Substitutions in a nanobody directed at a cyanobacterial coiled-coil protein

The target, a coiled coil domain-containing protein from Cyanophyceae or possibly one domain of it, had this sequence: MANKPETKQAYEAKIKAQIDKLNAQIDEMKAKAKQAKADAAINYHKKIEELSTKRDAVKTKFQELQNSSEQAWGDVKVGFEKAWNDLHNAFDSAVSKFK

The starting binder, a 124-residue nanobody, had this sequence: QVQLQESGGGLVQAGDSLRLSCAASGRPISRYIVGWFRQAPGKEREFVAGINRSGGSTHYADFVKGRFTISRDNVKNTVYLQMNSLKPEDTAVYYCAANIALVISSDESEYDYWGQGTQVTVSS

Folding the sequences together gives this model.
């Protein structure tokens, strides 16, 4: 299978789909937090807050990416990917706590 | 763009073990989730195993039943599939694939970067 070429539109569609999946995962985590005992619930809410903060930062950078020109999006993408990496680390940490 | 190359396939007998390697170049593999897929003759490609960026989360297809282990070594820029207790039905071309994503997916359409595949043949 050949590697897919990366256009701005394809990249944006992929990121939007991943953010939608993340929102669903956060909703599941919130439901688990509501069912957890008090001590565990505090840790769950802390991880959910951290994750939601990183998601919001990604959304802001994503809007900048969406608004960039075809000529400039490569540079804007570099900054977006830093926010994306932070989100990924927060997601991995949250998943480990909800196992 | 990350480039992927599988190795470690071959002809083995039922019950044997093989370790497949997926070596990355061009970009650090640590930026990607990685999945292993396989395609047997006349069949659709199917998900085998996936691993998140850190290696702390993995997912396996039901047919694996504890026989395979996916792992990653981000320093060596490589992902592995340890296959134990191989059966003739495991005969396939095995592909590694990478994705810039948060969640491990069994859907091959979500993976942007693919290796060329390595043949695994298990004789009875």
């Amino acid at each position: 299978m050949a590697n897919k070429p990366e256009t701005k539109q394809a990249y944006e569609a992929k990121i939007k789909a991943q953010i939608d999946k993340l929102n669903a995962q956060i909703d599941e985590m919130k439901a688990k937090a509501k069912q957890a005992k008090a001590d565990a619930a505090i840790n769950y809410h802390k991880k959910i807050e951290e994750l939601s903060t990183k998601r919001d930062a990604v959304k802001t950078k994503f809007q900048e990416l969406q608004n960039s020109s075809e000529q400039a999006w490569g540079d804007v993408k570099v900054g977006f990917e830093k926010a994306w990496n932070d989100l990924h680390n927060a997601f991995d940490s949250a998943v480990s706590k909800f196992k | 763009q990350v480039q992927l190359q599988e190795s470690g396939g071959g002809l083995v007998q039922a019950g044997d073990s093989l370790r497949l390697s997926c070596a990355a170049s061009g970009r650090p593999i640590s930026r990607y989730i990685v999945g292993w897929f396989r395609q047997a003759p006349g069949k659709e490609r199917e998900f085998v195993a996936g691993i998140n960026r850190s290696g702390g989360s993995t997912h396996y297809a039901d047919f694996v039943k504890g026989r395979f282990t996916i792992s990653r070594d981000n320093v060596k820029n490589t992902v592995y599939l340890q296959m134990n207790s191989l059966k003739p039905e495991d005969t396939a071309v095995y592909y590694c694939a990478a994705n810039i994503a948060l969640v491990i997916s069994s859907d091959e359409s979500e993976y942007d970067y693919w290796g060329q595949g390595t043949q695994v043949t298990v004789s009875s």

The site comprised the target's N-terminal loop, M1 to E6, and two helical stretches. One presented A10, Y11, K14, I15, Q18, K21 and L22, and the other E81, W84, N85, H88, N89, F91 and D92. All structures and binding effects described here were computed, and none was measured.

Residues are numbered sequentially along each chain, without an antibody numbering scheme. Each round made substitutions in the parent sequence, meaning the best design up to that point, and was compared with it. The first parent was the starting nanobody, which the model could not place reliably on the target.

Round 1. Y113R, in the binder's CDR3, ranked better than the starting sequence. The model now settled on a binding position, with R113 resting against N3 in the target's N-terminal loop. A long, flexible, polar side chain may suit this loop better than an aromatic ring, although there was no reliable tyrosine complex to compare it with. Y113R was carried forward into the parent sequence.

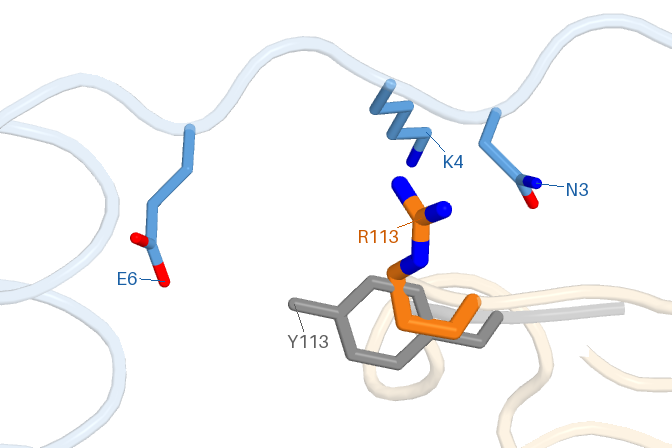
Y113R is shown near target N3, K4 and E6, with the old side chain in gray, the new one in orange and the target's residues in blue. Only one of the repeated predictions is pictured each time, with dashes for its possible hydrogen bonds; the text goes by what most predictions agree on, which may be fewer bonds.

Round 2. With N52G + D112S, predicted affinity fell sharply, and the parent sequence was kept. Binder N52, in CDR2, had only grazed target D92, while D112, in CDR3, had lightly touched target N3 and K4. The variant could no longer be placed with confidence. Such faint contacts do not explain so large a loss, and the effects of the two substitutions could not be separated.

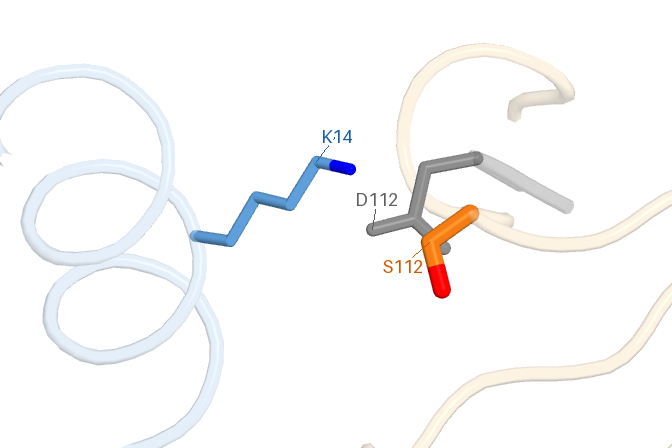
D112S is shown with target K14.

Round 3. R31W + E110K was far less likely to bind, by the model, and was dropped. Binder R31, in CDR1, had made only marginal contact with target N85. E110, in CDR3, had formed a salt bridge with target K21, a hydrogen bond to Q18 and a backbone hydrogen bond to K14. No dependable complex emerged for the variant. A lysine facing two target lysines could well be repelled, but the bulky tryptophan may also have contributed.

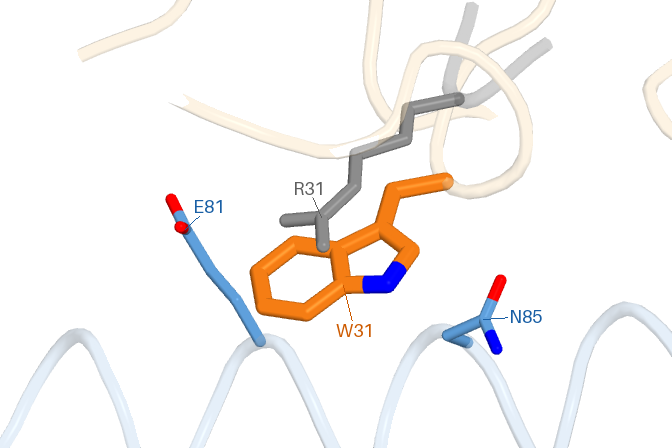
R31W is shown with target E81 and N85.

Round 4. L102Q, in CDR3, was predicted to weaken binding greatly. The binder's leucine had nestled among target L22, W84, L87, H88 and F91, with a backbone hydrogen bond to Q18. With glutamine there, the model lost its binding position. This largely hydrophobic pocket probably offers a polar amide little in return for the water it must shed. The parent sequence kept L102.

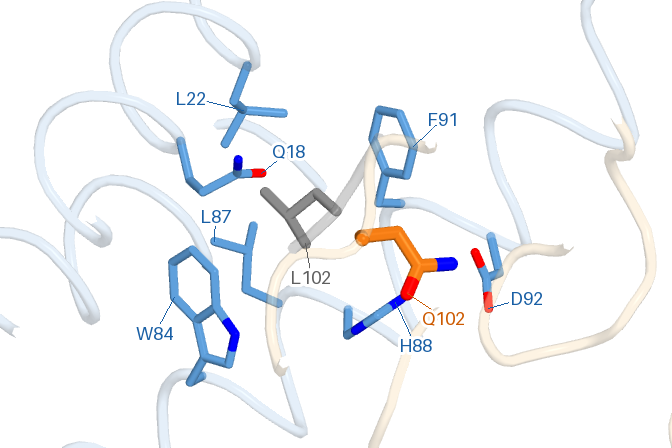
L102Q, laid onto the earlier design's pose, is shown with target Q18, L22, W84, L87, H88, F91 and D92.

Round 5. R31N + S57A ranked worse and was set aside. Binder R31 had brushed target N85, and S57, in CDR2, had brushed target V95. The variant's placement was uncertain. One substitution removed a positive charge and the other a hydroxyl group, but neither residue had made a substantial contact, so the cause remained unclear.

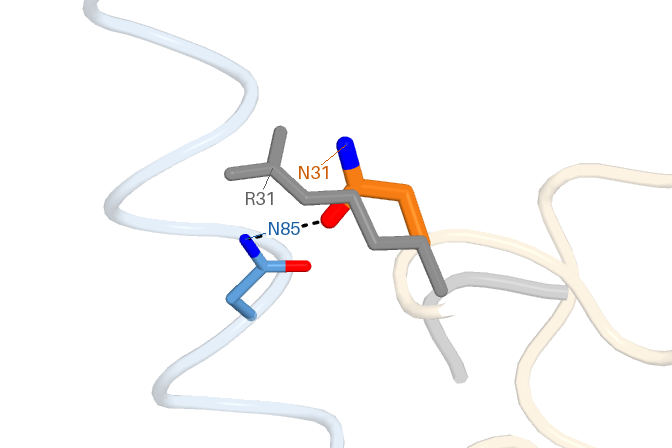
R31N is shown with target N85.

Round 6. S57I left predicted affinity about the same. Where the binder's serine had hardly reached target V95, the larger isoleucine lay against it. Two branched hydrocarbon side chains are a reasonable match, but this contact at the edge of the site apparently added little. The parent sequence was unchanged.

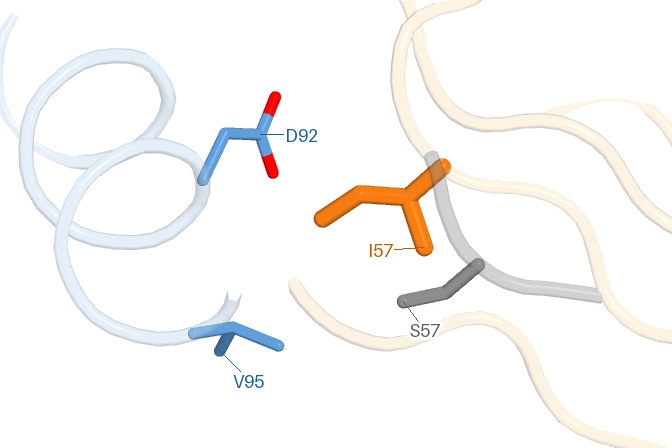
S57I is shown with target D92 and V95.

Round 7. For A101Q, in CDR3, predicted affinity was lower. The binder's alanine had sat against target Q18, and the glutamine variant had no well-defined position on the target. Space may be limited here, right beside the pocket occupied by binder L102, so that a methyl group fits more easily than a long polar side chain. Alanine was retained.

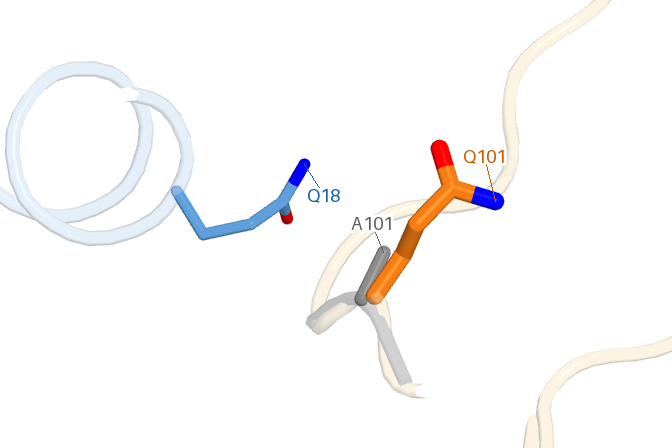
A101Q is shown with target Q18.

Round 8. R53Q + D112W was predicted to strengthen binding. In CDR2, the glutamine kept the arginine's hydrogen bond and close contact with target H88. In CDR3, where aspartate had only skimmed target N3 and K4, tryptophan lay against K4, E6, A10, Y11 and K14 and made a backbone-to-backbone hydrogen bond with K4. Elsewhere, binder R31 gained a salt bridge with target E81, and binder N52 met target H88 and hydrogen-bonded to D92. Binder I100 lost its backbone hydrogen bond to target W84, and binder E110 its salt bridge with target K21. The broad indole ring plausibly helped by filling the space between loop and helix, though this round alone could not assign the credit. Both substitutions entered the parent sequence.

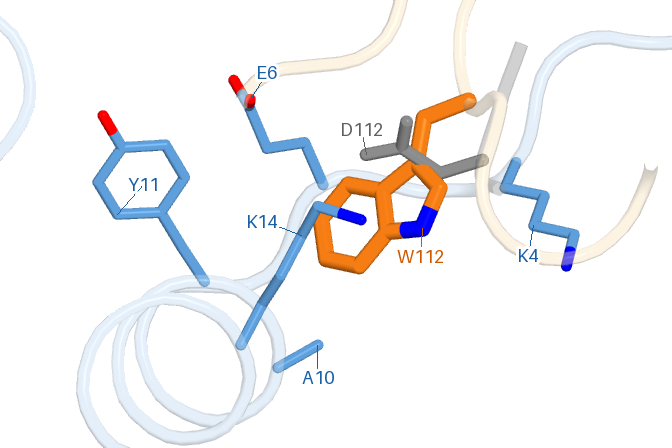
D112W is shown with target K4, E6, A10, Y11 and K14.

Round 9. Q53R + N99D raised predicted affinity by a large margin. The restored arginine lay against target H88 and hydrogen-bonded to both H88 and N89. In CDR3, the aspartate turned the asparagine's hydrogen bond with target K14 into a salt bridge. Binder I100 regained its backbone bond to target W84, and binder E110 bonded to target Q18 and K21 again, while the contacts that binder R31 and N52 had gained in round 8 disappeared. An added negative charge should suit this lysine-bearing helix, but the gain belonged to the pair, which was carried forward into the parent sequence.

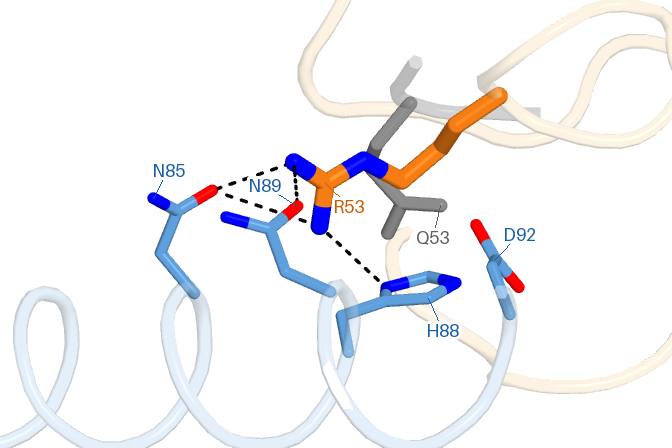
Q53R is shown with target N85, H88, N89 and D92.

Round 10. L102A ranked far worse than the parent sequence and was rejected. The alanine kept the backbone hydrogen bond to target Q18 and the contact with F91, but no longer reached L22, W84 or H88. Binder R53 also lost its hydrogen bonds to target H88 and N89, while binder R31 came to rest against target N85. Together with round 4, this suggested that being nonpolar was not enough: the side chain also had to fill the pocket.

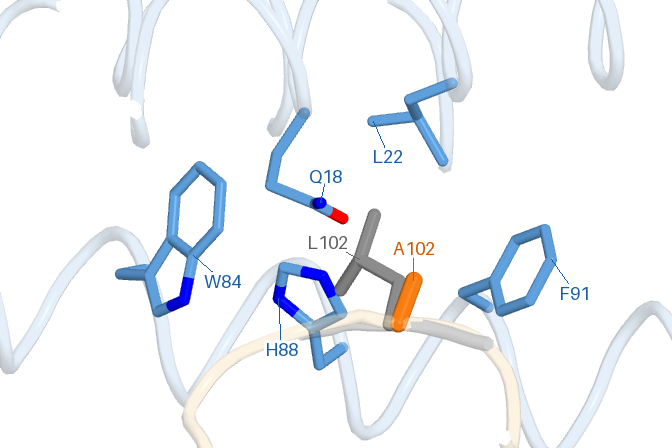
L102A is shown with target Q18, L22, W84, H88 and F91.

Round 11. The reversion W112D made the nanobody much less likely to bind, by the model. The aspartate preserved the backbone-to-backbone hydrogen bond with target K4 and even formed a salt bridge with K14, but the tryptophan's broad contact with K4, E6, A10, Y11 and K14 was gone. This round isolated one substitution from round 8, and it implied that covering this surface was worth more than another charge pair. W112 stayed in the parent sequence.

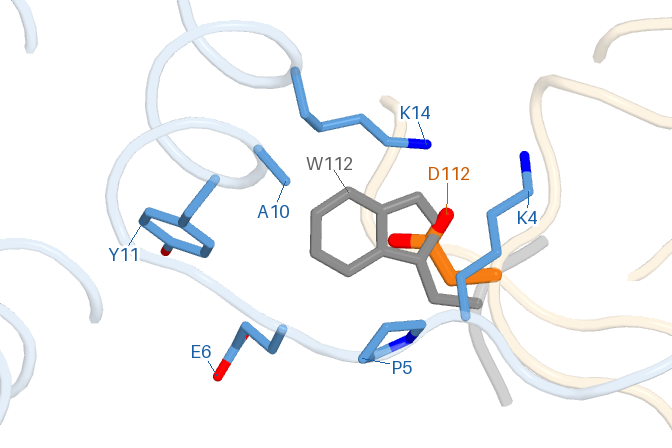
W112D is shown with target K4, P5, E6, A10, Y11 and K14.

Round 12. S109P, in CDR3, made no appreciable difference to predicted affinity. Serine and proline both formed a backbone hydrogen bond to target K4. Because that contact did not rely on the serine hydroxyl, the position could apparently accept a rigid ring without gain or loss. The substitution was not adopted.

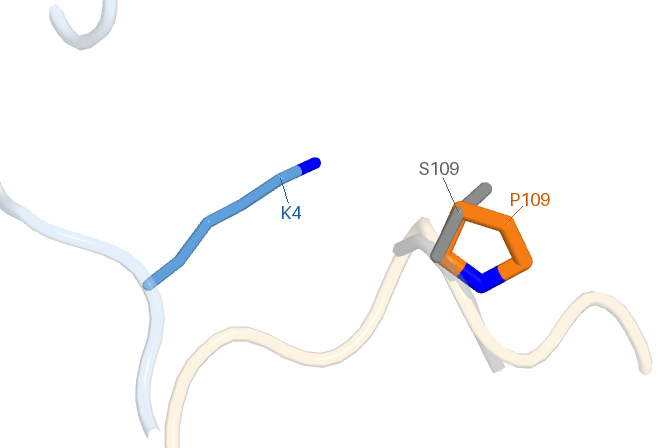
S109P is shown with target K4.

Round 13. Predicted affinity dropped steeply with V103P + E110L, and the pair was discarded. Binder V103, in CDR3, had leaned on target F91, whereas proline only grazed F91 and Q18. Leucine at 110 kept the backbone hydrogen bond to target K14 but lost the glutamate's salt bridges with K14 and K21 and its hydrogen bond to Q18. Binder R53 also lost its bond to target N89, and framework Y95 its contact with target M1. Either the missing charge or the proline's constraint on the loop could have been responsible.

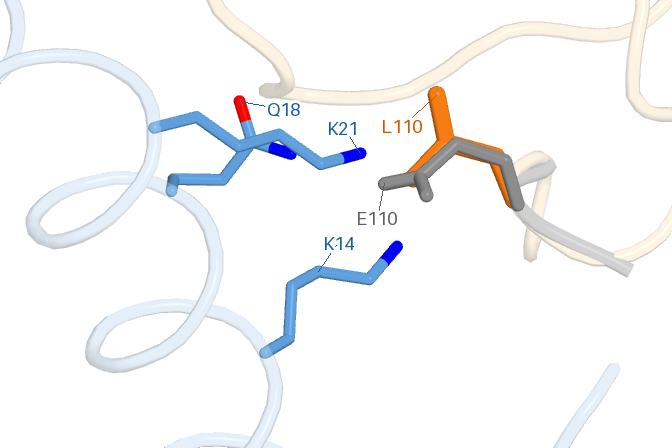
E110L is shown with target K14, Q18 and K21.

Round 14. R53L + R113N ranked about level with the parent sequence, which was kept. The leucine still lay against target H88 and, in place of the arginine's hydrogen bonds to H88 and N89, made a backbone hydrogen bond to D92. The asparagine at 113 only just reached target N3. Meanwhile, binder Q1 hydrogen-bonded to the backbone of target K4 and met E6, and binder N52 settled against target D92. Neither arginine seemed indispensable, although the new contacts may have masked some loss.

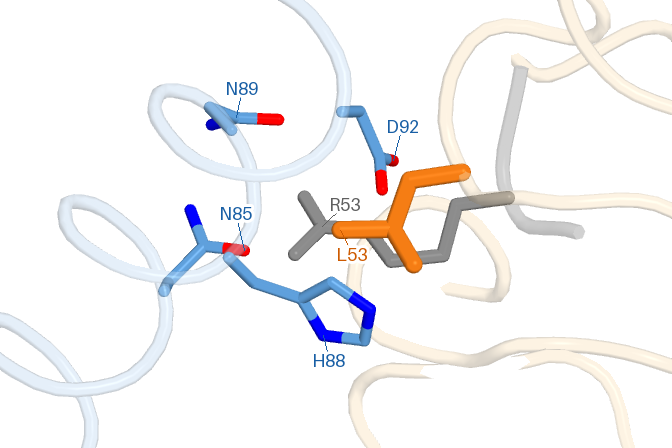
R53L is shown with target N85, H88, N89 and D92.

Round 15. D99Q + L102H was predicted to weaken binding severely and was not taken forward. Binder D99 had supplied a salt bridge to target K14, and L102 had filled the pocket of target L22, W84, H88 and F91. The model found no convincing placement for the variant. Losing the charge and putting a polar ring in the pocket were both plausible causes, and their shares could not be told apart.

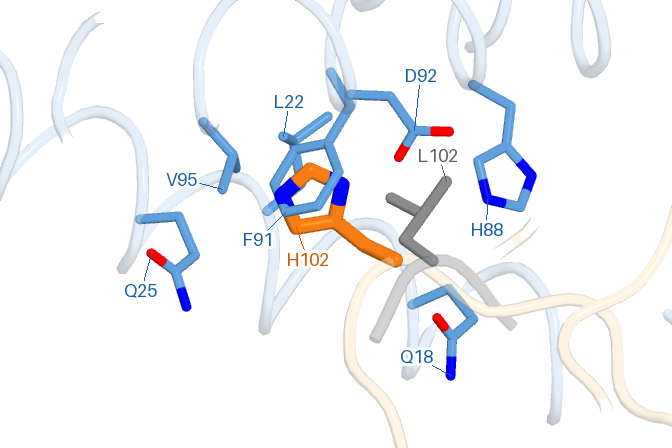
L102H, laid onto the earlier design's pose, is shown with target Q18, L22, Q25, H88, F91, D92 and V95.

Round 16. With S54R + R113L, predicted affinity fell. Binder S54, in CDR2, had lightly touched target D92, and the arginine merely skirted N89 and D92 without forming a salt bridge. Leucine at 113 rested against target N3, as arginine had. Binder V2 gained a backbone hydrogen bond to target N3, and binder Q116 a hydrogen bond to the backbone of target M1. These contacts did not account for the decline. The parent sequence stood.

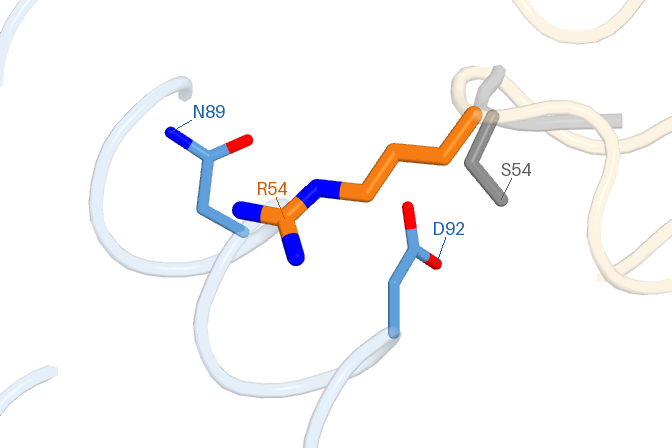
S54R is shown with target N89 and D92.

Round 17. E110T + Y111D, both in CDR3, ranked far worse and was left behind. Binder E110 had linked target K14, Q18 and K21, while Y111 had only brushed target K4. The variant could not be positioned reliably. Threonine is short and uncharged, so it probably could not replace the glutamate, and an acid one position along did not rescue the design. Losing the tyrosine ring might also have disturbed the loop.

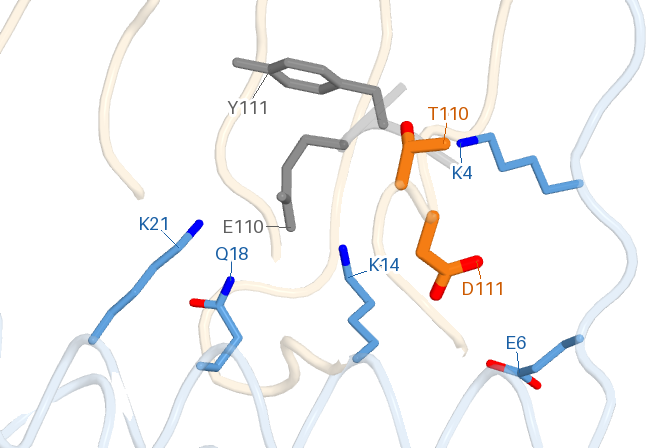
E110T + Y111D, laid onto the earlier design's pose, is shown with target K4, E6, K14, Q18 and K21.

Round 18. For D99H, predicted affinity was far lower. The aspartate's salt bridge with target K14 gave way to a faint histidine contact, and binder E110 lost its own salt bridge with that lysine. Binder I100 lost its backbone bond to target W84 and binder Y95 its contact with target M1, although binder A101 came up against target Q18. This single substitution suggested that a small acid at 99 both paired with the lysine and helped hold neighboring contacts in place. D99 was retained.

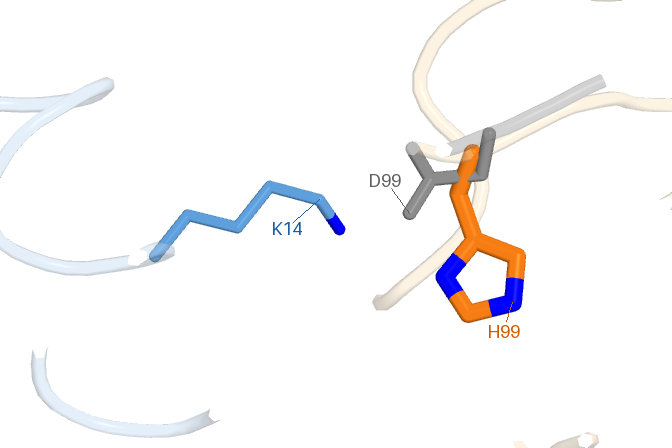
D99H is shown with target K14.

Round 19. S54T + L102V was far less likely to bind, by the model, and was rejected. Threonine, like serine, hardly touched target D92. Valine kept the backbone hydrogen bond to target Q18 and the contacts with W84, H88 and F91, but fell short of L22. Binder I100 gained a backbone hydrogen bond to target H88, and binder Y95 lost contact with target M1. An underfilled pocket would agree with round 10, though a contribution from S54T could not be excluded.

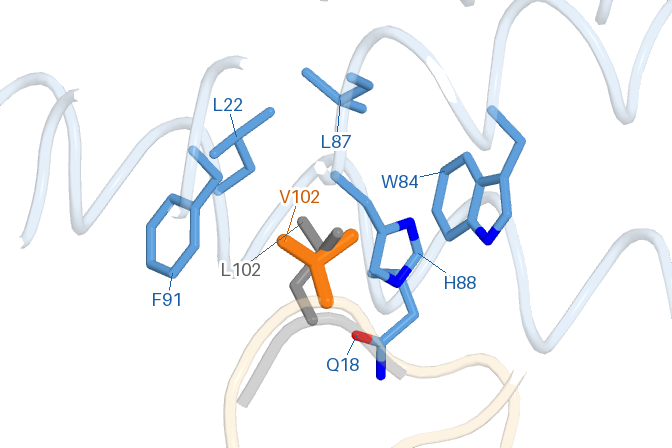
L102V is shown with target Q18, L22, W84, L87, H88 and F91.

The best design overall was the parent sequence from round 9, which differed from the start by N99D + D112W + Y113R. It ranked far better than the starting nanobody and had a confidently predicted interface.

Its sequence was: QVQLQESGGGLVQAGDSLRLSCAASGRPISRYIVGWFRQAPGKEREFVAGINRSGGSTHYADFVKGRFTISRDNVKNTVYLQMNSLKPEDTAVYYCAADIALVISSDESEYWRWGQGTQVTVSS

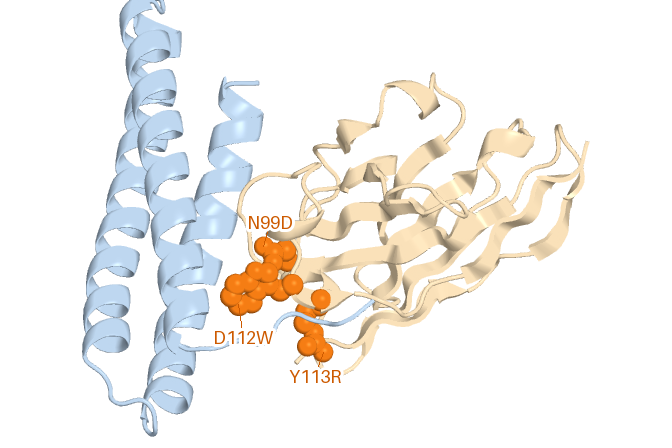
The whole final complex is shown with the target in pale blue, the binder in pale orange and the side chains that differ from the start as orange spheres.

The predictions favored an interface carried mainly by CDR3, with three features. The first was leucine at binder position 102, filling the pocket of target L22, W84, H88 and F91, flanked by a small A101 and by V103 against target F91. The second was tryptophan at 112, covering the surface where the target's N-terminal loop met A10, Y11 and K14, the last two of which also touched binder I100. The third was negative charge facing the target's lysines, with D99 paired to K14 and E110 to both K14 and K21. The evidence for E110 was less direct, since it was only ever replaced alongside another residue.

Around this core, binder R27 paired with target E81, and framework R45, Y95 and W114 lay against target M1, though none of these was varied. Arginine at 113 was favored over tyrosine, but it and R53 could be replaced together with little predicted effect. Positions 57 and 109 each tolerated a substitution without benefit. The predictions argued against a smaller or polar side chain at 102, a long one at 101, giving up the aromatic ring at 112, and removing or reversing the negative charges at 99 and 110.